The target is a Roadblock/LAMTOR2 domain-containing protein from Gammaproteobacteria.

Target sequence: MTEKTELVLKRKVVEGHLSHLLDSNDAVYAVLLSSIDGHAIANKAKGEFTDSKLAAMTSSCLALGEKIALEAKQNNCDFVIIQNEDGYLTLKRIGKKLVLSALANKSVNLGMLLSATRNTAESFQKEVGL

Starting nanobody binder, numbered sequentially: DVQLVESGGGLVQPGGSLRLSCAASGFTISTYIMGWFRQAPGKEREFIGAINGRSGSTYYAVSEKGRFTISRDNSKNTLYLQMNSLRPEDTAVYYCAADSSKRKIILEDQFGYWGQGTLVTVSS

Computed backbone of the complex, before any changes:
Amino acid sequence: MTEKTELVLKRKVVEGHLSHLLDSNDAVYAVLLSSIDGHAIANKAKGEFTDSKLAAMTSSCLALGEKIALEAKQNNCDFVIIQNEDGYLTLKRIGKKLVLSALANKSVNLGMLLSATRNTAESFQKEVGL
Amino acid sequence: DVQLVESGGGLVQPGGSLRLSCAASGFTISTYIMGWFRQAPGKEREFIGAINGRSGSTYYAVSEKGRFTISRDNSKNTLYLQMNSLRPEDTAVYYCAADSSKRKIILEDQFGYWGQGTLVTVSS
């Protein structure tokens, strides 16, 4: 009864923000909006991209990040960066319900990727009233 | 055979109130997110709001907050839209819809089951 769990989003709004992030740099090759409970909502990518497993895995990753942050006495985990041999992933929480993910090859300027991810998440959050 | 049947539309004066009903058959609304939409002549279909059939939790489009209330009666398998302080701009065909994904966060275009609509005319 007291739980406000529903969120109904306009596809055009979601895809516009995702396209903006995807196009922010040539090195960004996929972007994903997912729910905090691990369901893919929408993606944009420059090739073939299957989002269902990644949506679940990013939710788990962020949940683990939350536990680590609490153990380290650093409060809530808001942003996760995974730096890999051939690329980067950024995971940014949007409010209490959503996760924005960006995938980039290693040629990306990491600072630019972090900034673009954060700015897209903030702009989206303001537009949909989260 | 999934069916949604809207009723309760008609002619109403500006400032008046109207309650629309949506009777569901072929599925149980308590396991779905149910929604109301409307389409005015010459305009695109517009989302009004949604309700989780299980919890009763509601979500409204920003533009419609305050005048419209969505509710349901799971024992009658029926969705309701209470409309108050009606204006000529509310004249439209009103549709109920159901989201078959059973997810809590959805896109407006993911509603998969639709009724035929009921006409509401707000005119002097």
């Amino acid at each position: 009864m007291t739980e406000k769990t529903e969120l109904v989003l306009k596809r055009k709004v979601v895809e516009g923000h995702l396209s903006h992030l995807l196009d922010s740099n040539d090195a960004v090759y996929a972007v994903l909006l997912s729910s905090i409970d691990g369901h893919a909502i929408a993606n944009k990518a420059k090739g073939e991209f299957t989002d269902s497993k990644l949506a679940a895995m990013t939710s788990s990753c962020l949940a683990l990040g939350e536990k680590i942050a609490l153990e380290a006495k650093q409060n809530n985990c808001d942003f996760v960066i995974i730096q890999n041999e051939d690329g980067y992933l950024t995971l940014k929480r949007i409010g209490k319900k959503l996760v924005l993910s960006a995938l980039a090859n290693k040629s990306v300027n990491l600072g630019m990727l972090l900034s673009a991810t954060r700015n897209t998440a903030e702009s989206f959050q303001k537009e949909v009233g989260l | 055979d999934v069916q949604l049947v809207e009723s309760g539309g008609g002619l109403v004066q500006p400032g008046g109130s109207l309650r629309l009903s949506c009777a569901a058959s072929g599925f149980t609304i308590s396991t779905y997110i149910m929604g109301w939409f409307r389409q005015a002549p010459g305009k695109e279909r517009e989302f009004i709001g949604a309700i989780n059939g299980r919890s009763g939790s509601t979500y409204y489009a920003v533009s419609e907050k305050g005048r419209f209330t969505i509710s349901r009666d799971n024992s009658k398998n029926t969705l309701y839209l209470q409309m108050n302080s009606l204006r000529p701009e509310d004249t439209a065909v009103y549709y109920c819809a159901a989201d078959s994904s059973k997810r809590k966060i959805i896109l407006e275009d993911q509603f998969g089951y639709w009724g035929q609509g009921t006409l509401v005319t707000v005119s002097s």

All structures and outcomes here are computed predictions, not measurements.

## Step 1: S55D/Y59F

Would S55D/Y59F in the binder's CDR2 mature affinity? No, predicted affinity stays flat. F59 still rests on target L7 and V8 but lacks the hydroxyl that hydrogen-bonds to V8's backbone. Position 55 loses a glancing contact with target E6, while binder F111 gains one with V8. The starting design remains the parent sequence.

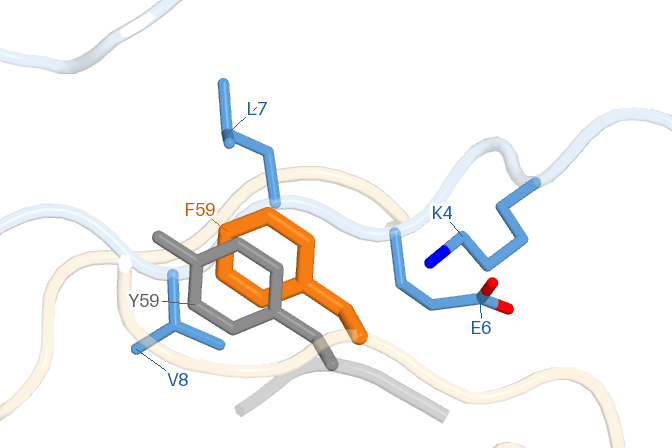
Y59F, with the old side chain in gray, the new in orange, and target K4, E6, L7 and V8 in blue. Here and below, any dashes link polar atoms that lie close in one sampled model; some don't hold up in repeat predictions, and the text doesn't count them.

## Step 2: D109S

Is a colleague right that D109S in CDR3 weakens binding? Yes, predicted binding is far weaker. D109 forms a salt bridge with R11 on a target helix, whereas the variant cannot be placed reliably. Serine, small and neutral, probably offers nothing to replace that pairing.

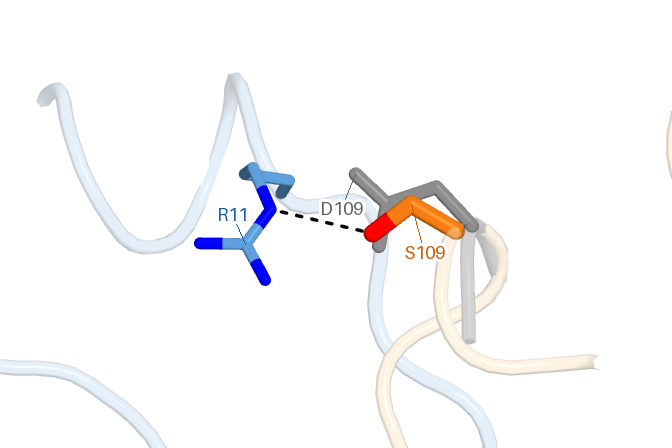
D109S beside target R11.

## Step 3: E108Y

Is E108Y in CDR3 deleterious to binding? Yes, severely so in the prediction. E108 touches target V8, pairs backbones with L9 and forms a salt bridge with K10. With tyrosine no convincing complex emerges, plausibly because a bulky neutral ring replaces the charge.

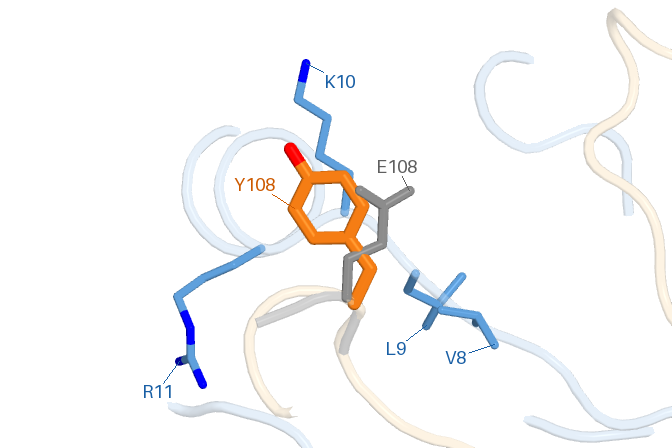
E108Y with target V8, L9, K10 and R11.

## Step 4: N52R/Q110K

Would N52R/Q110K count as affinity-maturing? No, it sharply erodes predicted affinity. N52 in CDR2 hydrogen-bonds to target E6, and Q110 in CDR3 grazes target R11. The variant has no dependable binding position, and neither swap can be blamed separately.

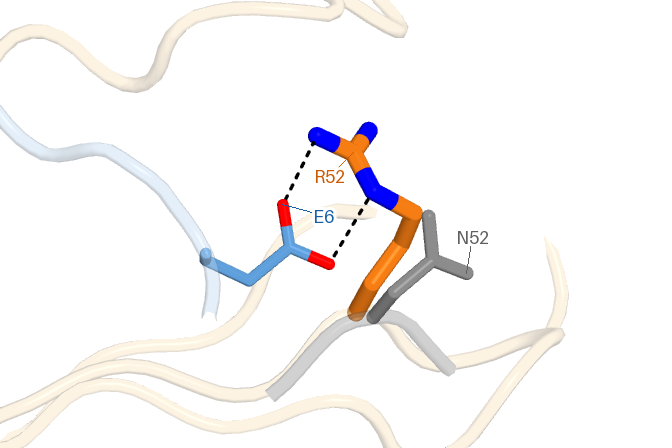
N52R near target E6.

## Step 5: R103G

Is it true that the R103G variant binds more poorly than the parent sequence? Yes, modelled binding is much poorer. R103 in CDR3 lies against target H39 and hydrogen-bonds to the backbone of A40. Glycine removes that side chain and may loosen the loop, and the binder's placement becomes uncertain.

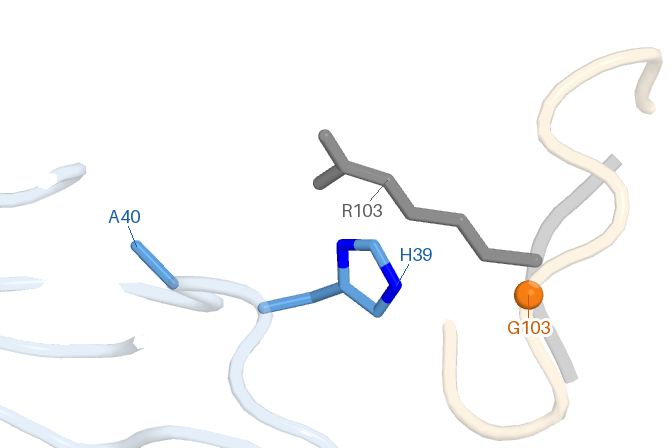
R103G with target H39 and A40.

## Step 6: N52H/D109W

Does N52H/D109W harm binding? Yes, it is predicted to be deleterious. H52 touches target E6 without the old hydrogen bond. W109 spreads over target L9, K10, R11, V14 and I41 but gives up the salt bridge, and binder I33, Y59 and R103 lose contacts. The broader packing apparently cannot repay these losses.

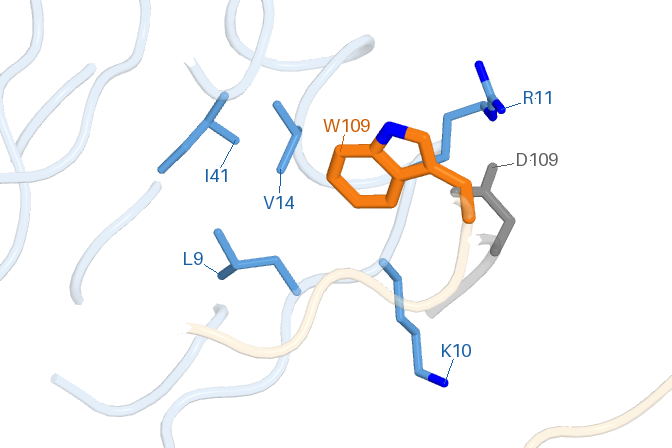
D109W among target L9, K10, R11, V14 and I41.

## Step 7: L107F/Q110L

Would L107F/Q110L in CDR3 improve affinity? No, computed affinity falls steeply. L107 nestles against target L9, R11 and I41, while Q110 only skims R11. The variant yields no trustworthy complex, so contacts cannot show which swap is responsible.

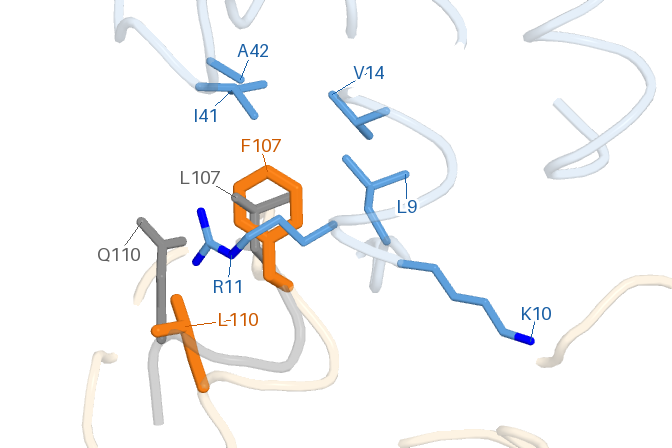
L107F/Q110L near target L9, R11, V14 and I41.

## Step 8: R103H/L107R

Does R103H/L107R bind more poorly, as a colleague suspects? Yes, far more poorly in the model. The original side chains cover target H39 and the patch around L9 and I41, and the variant finds no settled position. R107 would put positive charge beside that hydrophobic patch and target R11, though R103H may also contribute.

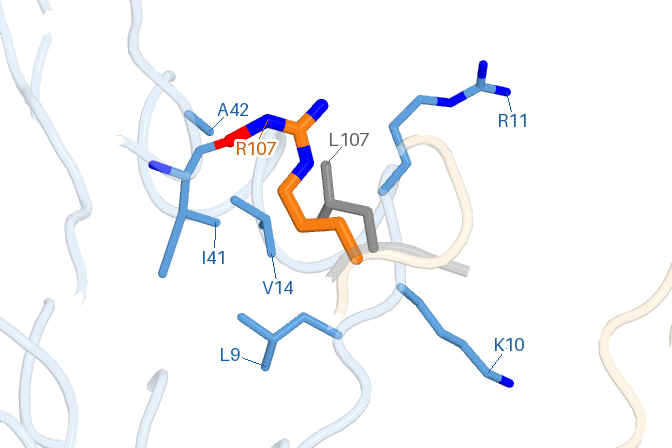
L107R near target L9, R11, V14 and I41.

## Step 9: I29L

Is I29L in CDR1 deleterious? No, it is predicted to be neutral. Neither isoleucine nor its isomer leucine keeps contact with the target here, and the swap is not carried forward.

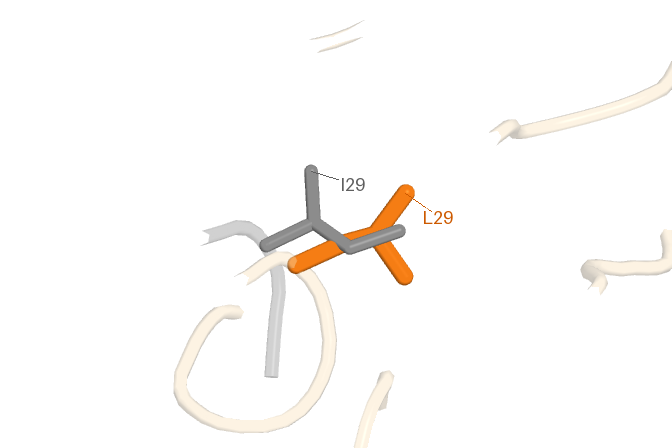
I29L, with no target residue close enough to draw.

## Step 10: R103G/K104V

Is R103G/K104V in CDR3 an affinity-maturing change? No, it erodes predicted affinity. G103 loses target H39 and A40. V104 keeps the backbone bond to target L7, which needs no particular side chain, and touches E6, while binder S57 loses its bond to E6. Given step 5, the missing arginine is the likelier cause.

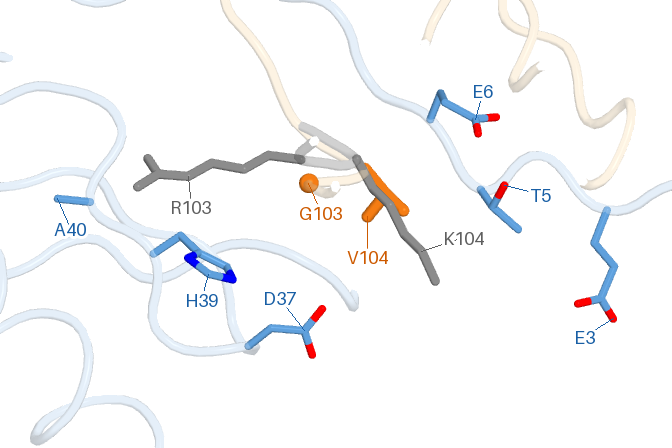
R103G/K104V with target E6, H39 and A40.

## Step 11: I33V/D99S

Is a colleague right that I33V/D99S weakens binding? No, it is predicted to bind more strongly, and it becomes the parent sequence. In CDR1, I33 leans on target E6, whereas the shorter V33 only brushes T5. Position 99 in CDR3 has no lasting target contact either way.

The target's N-terminal loop seems to resettle. Its E6 leaves binder N52 and S57 to pair backbones with K104, while binder S55 bonds to target E3's backbone and S57 meets target K4. This may explain the gain, but neither swap is isolated.

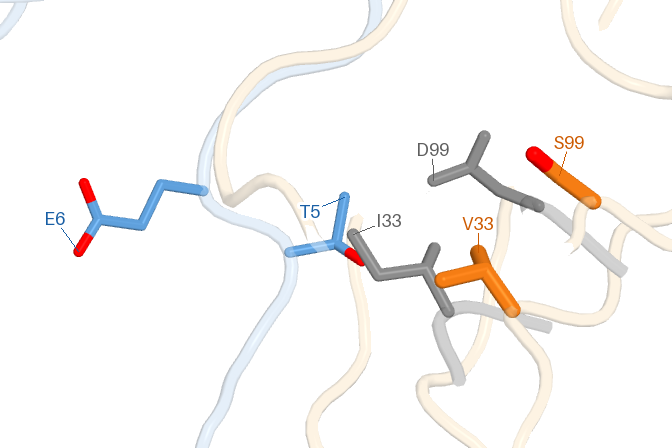
I33V/D99S with target T5 and E6.

## Step 12: S55D/D109Y

Is S55D/D109Y harmful to binding? Yes, the predicted loss is large. S55 contacts target T2 and E3, D109 pairs with target R11, and the variant cannot be positioned with confidence. D55 may repel E3, and tyrosine cannot form the salt bridge.

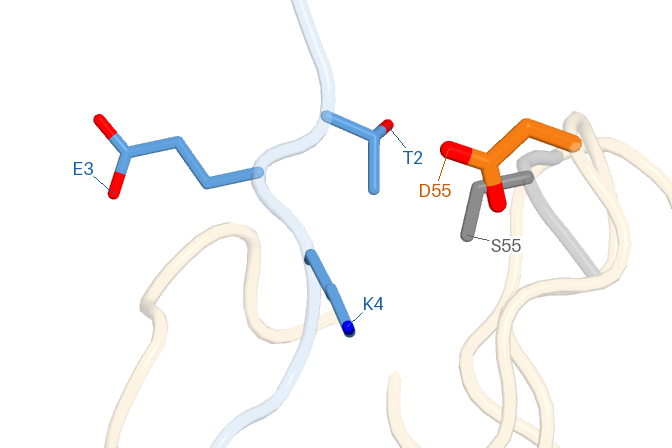
S55D beside target T2, E3 and K4.

## Step 13: Q110S

Would Q110S mature affinity? No, computed affinity is about level, and the parent sequence stays. Neither glutamine nor serine steadily engages the target, so shortening this polar side chain appears to cost little.

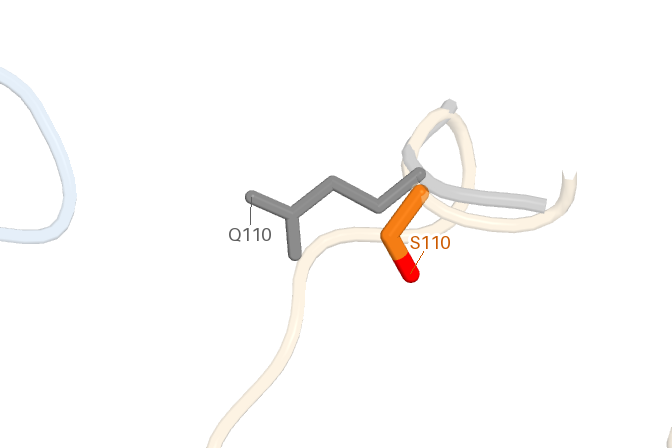
Q110S, with no target residue near enough to show.

## Step 14: S55G/L107F

Is it true that S55G/L107F binds more poorly? No, predicted binding is comparable, and the swaps are not kept. G55 lets go of target T2 and E3, while F107 retains leucine's partners and adds target K10 and V14. Binder N52 and R45 gain bonds to target T5 and K10, respectively. Phenylalanine can therefore fit, suggesting that step 7 reflects its pairing with Q110L or the earlier parent sequence.

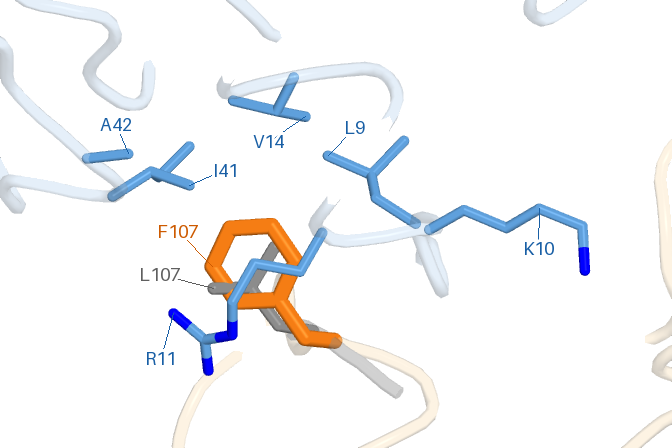
L107F among target L9, K10, R11, V14 and I41.

## Step 15: N52R

Is N52R alone deleterious? No, it is predicted to be advantageous and joins the parent sequence. N52 touches target K4, and the longer arginine also reaches E3, whose negative charge may suit it. Framework E44 gains a salt bridge with target K12. The contrast with step 4 could come from omitting Q110K or from the rearranged target loop.

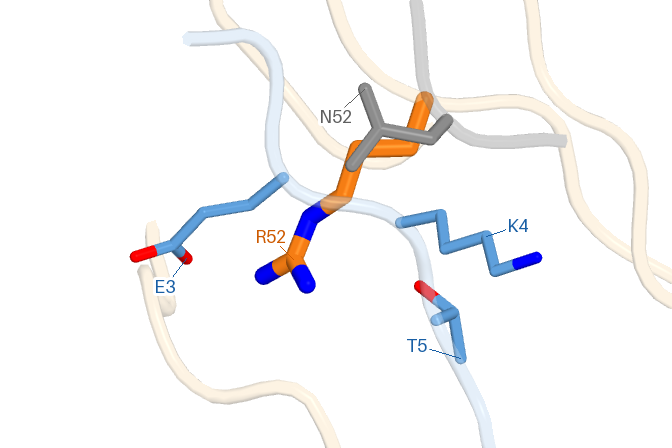
N52R with target E3, K4 and T5.

## Step 16: K102Y/R103F

Would K102Y/R103F in CDR3 be affinity-maturing? No, modelled affinity drops greatly. Y102 loses a faint contact with target E3, though F103 still meets H39. Binder R52 trades target K4 for a salt bridge with E6, while binder E44 loses its salt bridge and K104 its backbone bond to E6. Removing positive charges near the target's acidic residues may unsettle the arrangement.

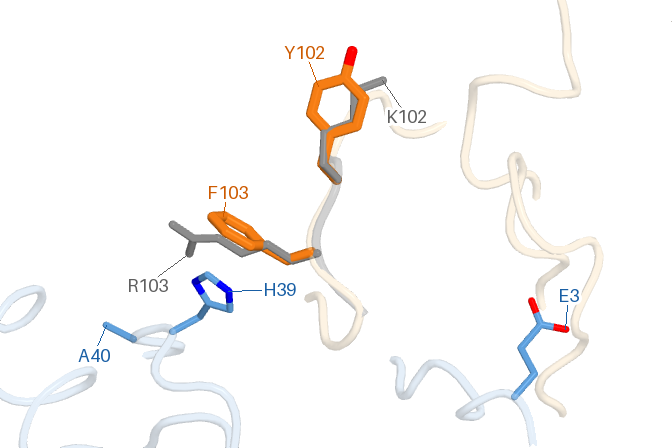
K102Y/R103F with target E3, H39 and A40.

## Step 17: R103K/D109Y

Does R103K/D109Y weaken binding, as a colleague thinks? Yes, predicted binding is far weaker. The parent sequence holds target H39 and R11 through these positions, but the variant gives no reliable complex. Lysine preserves the charge at 103, so the lost aspartate is a plausible, though unproven, cause.

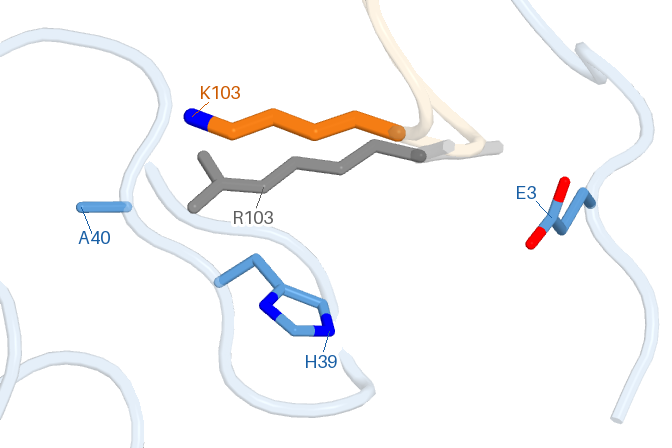
R103K near target E3, H39 and A40.

## Step 18: R54P/Q110S

Is R54P/Q110S deleterious to binding? No, the prediction improves, and both swaps are kept. In CDR2, R54 has no stable target partner, whereas P54 sits against target E3 and may stiffen the binder's loop. Position 110 remains disengaged. Since Q110S alone is neutral in step 13, proline probably supplies the gain.

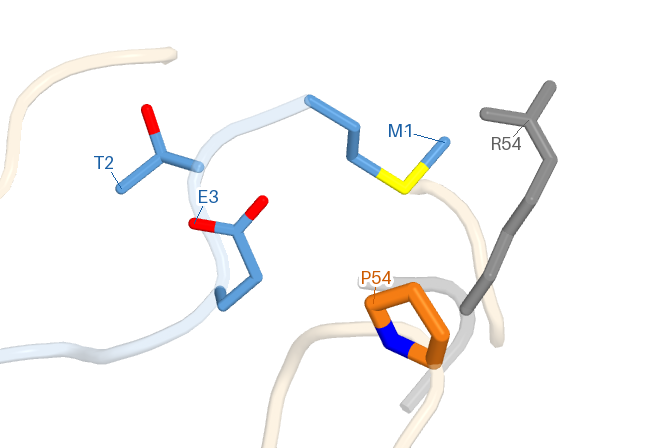
R54P beside target M1, T2 and E3.

## What this target wants

The best design carries I33V/N52R/R54P/D99S/Q110S. Its interface is confidently modelled, and it is predicted to bind far better than the start.

Final sequence: DVQLVESGGGLVQPGGSLRLSCAASGFTISTYVMGWFRQAPGKEREFIGAIRGPSGSTYYAVSEKGRFTISRDNSKNTLYLQMNSLRPEDTAVYYCAASSSKRKIILEDSFGYWGQGTLVTVSS

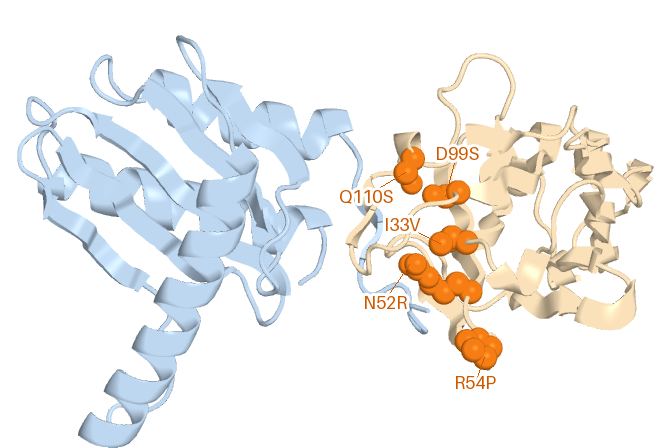
The final complex, with the target pale blue, the binder pale orange and the changed side chains as orange spheres.

The predictions favor a CDR3 whose backbone, at K104, I106 and E108, pairs with target E6, L7 and L9 like an added strand. Hydrophobic side chains surround this pairing. Binder I105 meets target L7, I41, K97 and L98, while binder F47, Y59 and I106 cover target V8. Leucine at 107, or phenylalanine in one setting, fits against target L9 and I41.

They also favor acidic residues at binder 108 and 109, facing target K10 and R11, and arginine at 103 against target H39. The gains arise around the target's N-terminal loop, with binder V33 and S99 together, a long positive side chain at 52, and probably proline at 54.

The predictions argue against removing either acid or replacing R103, since every variant doing so fares worse, and more tentatively against positive charge at 107. A swap that fails in one combination may still deserve testing alone or in another parent sequence.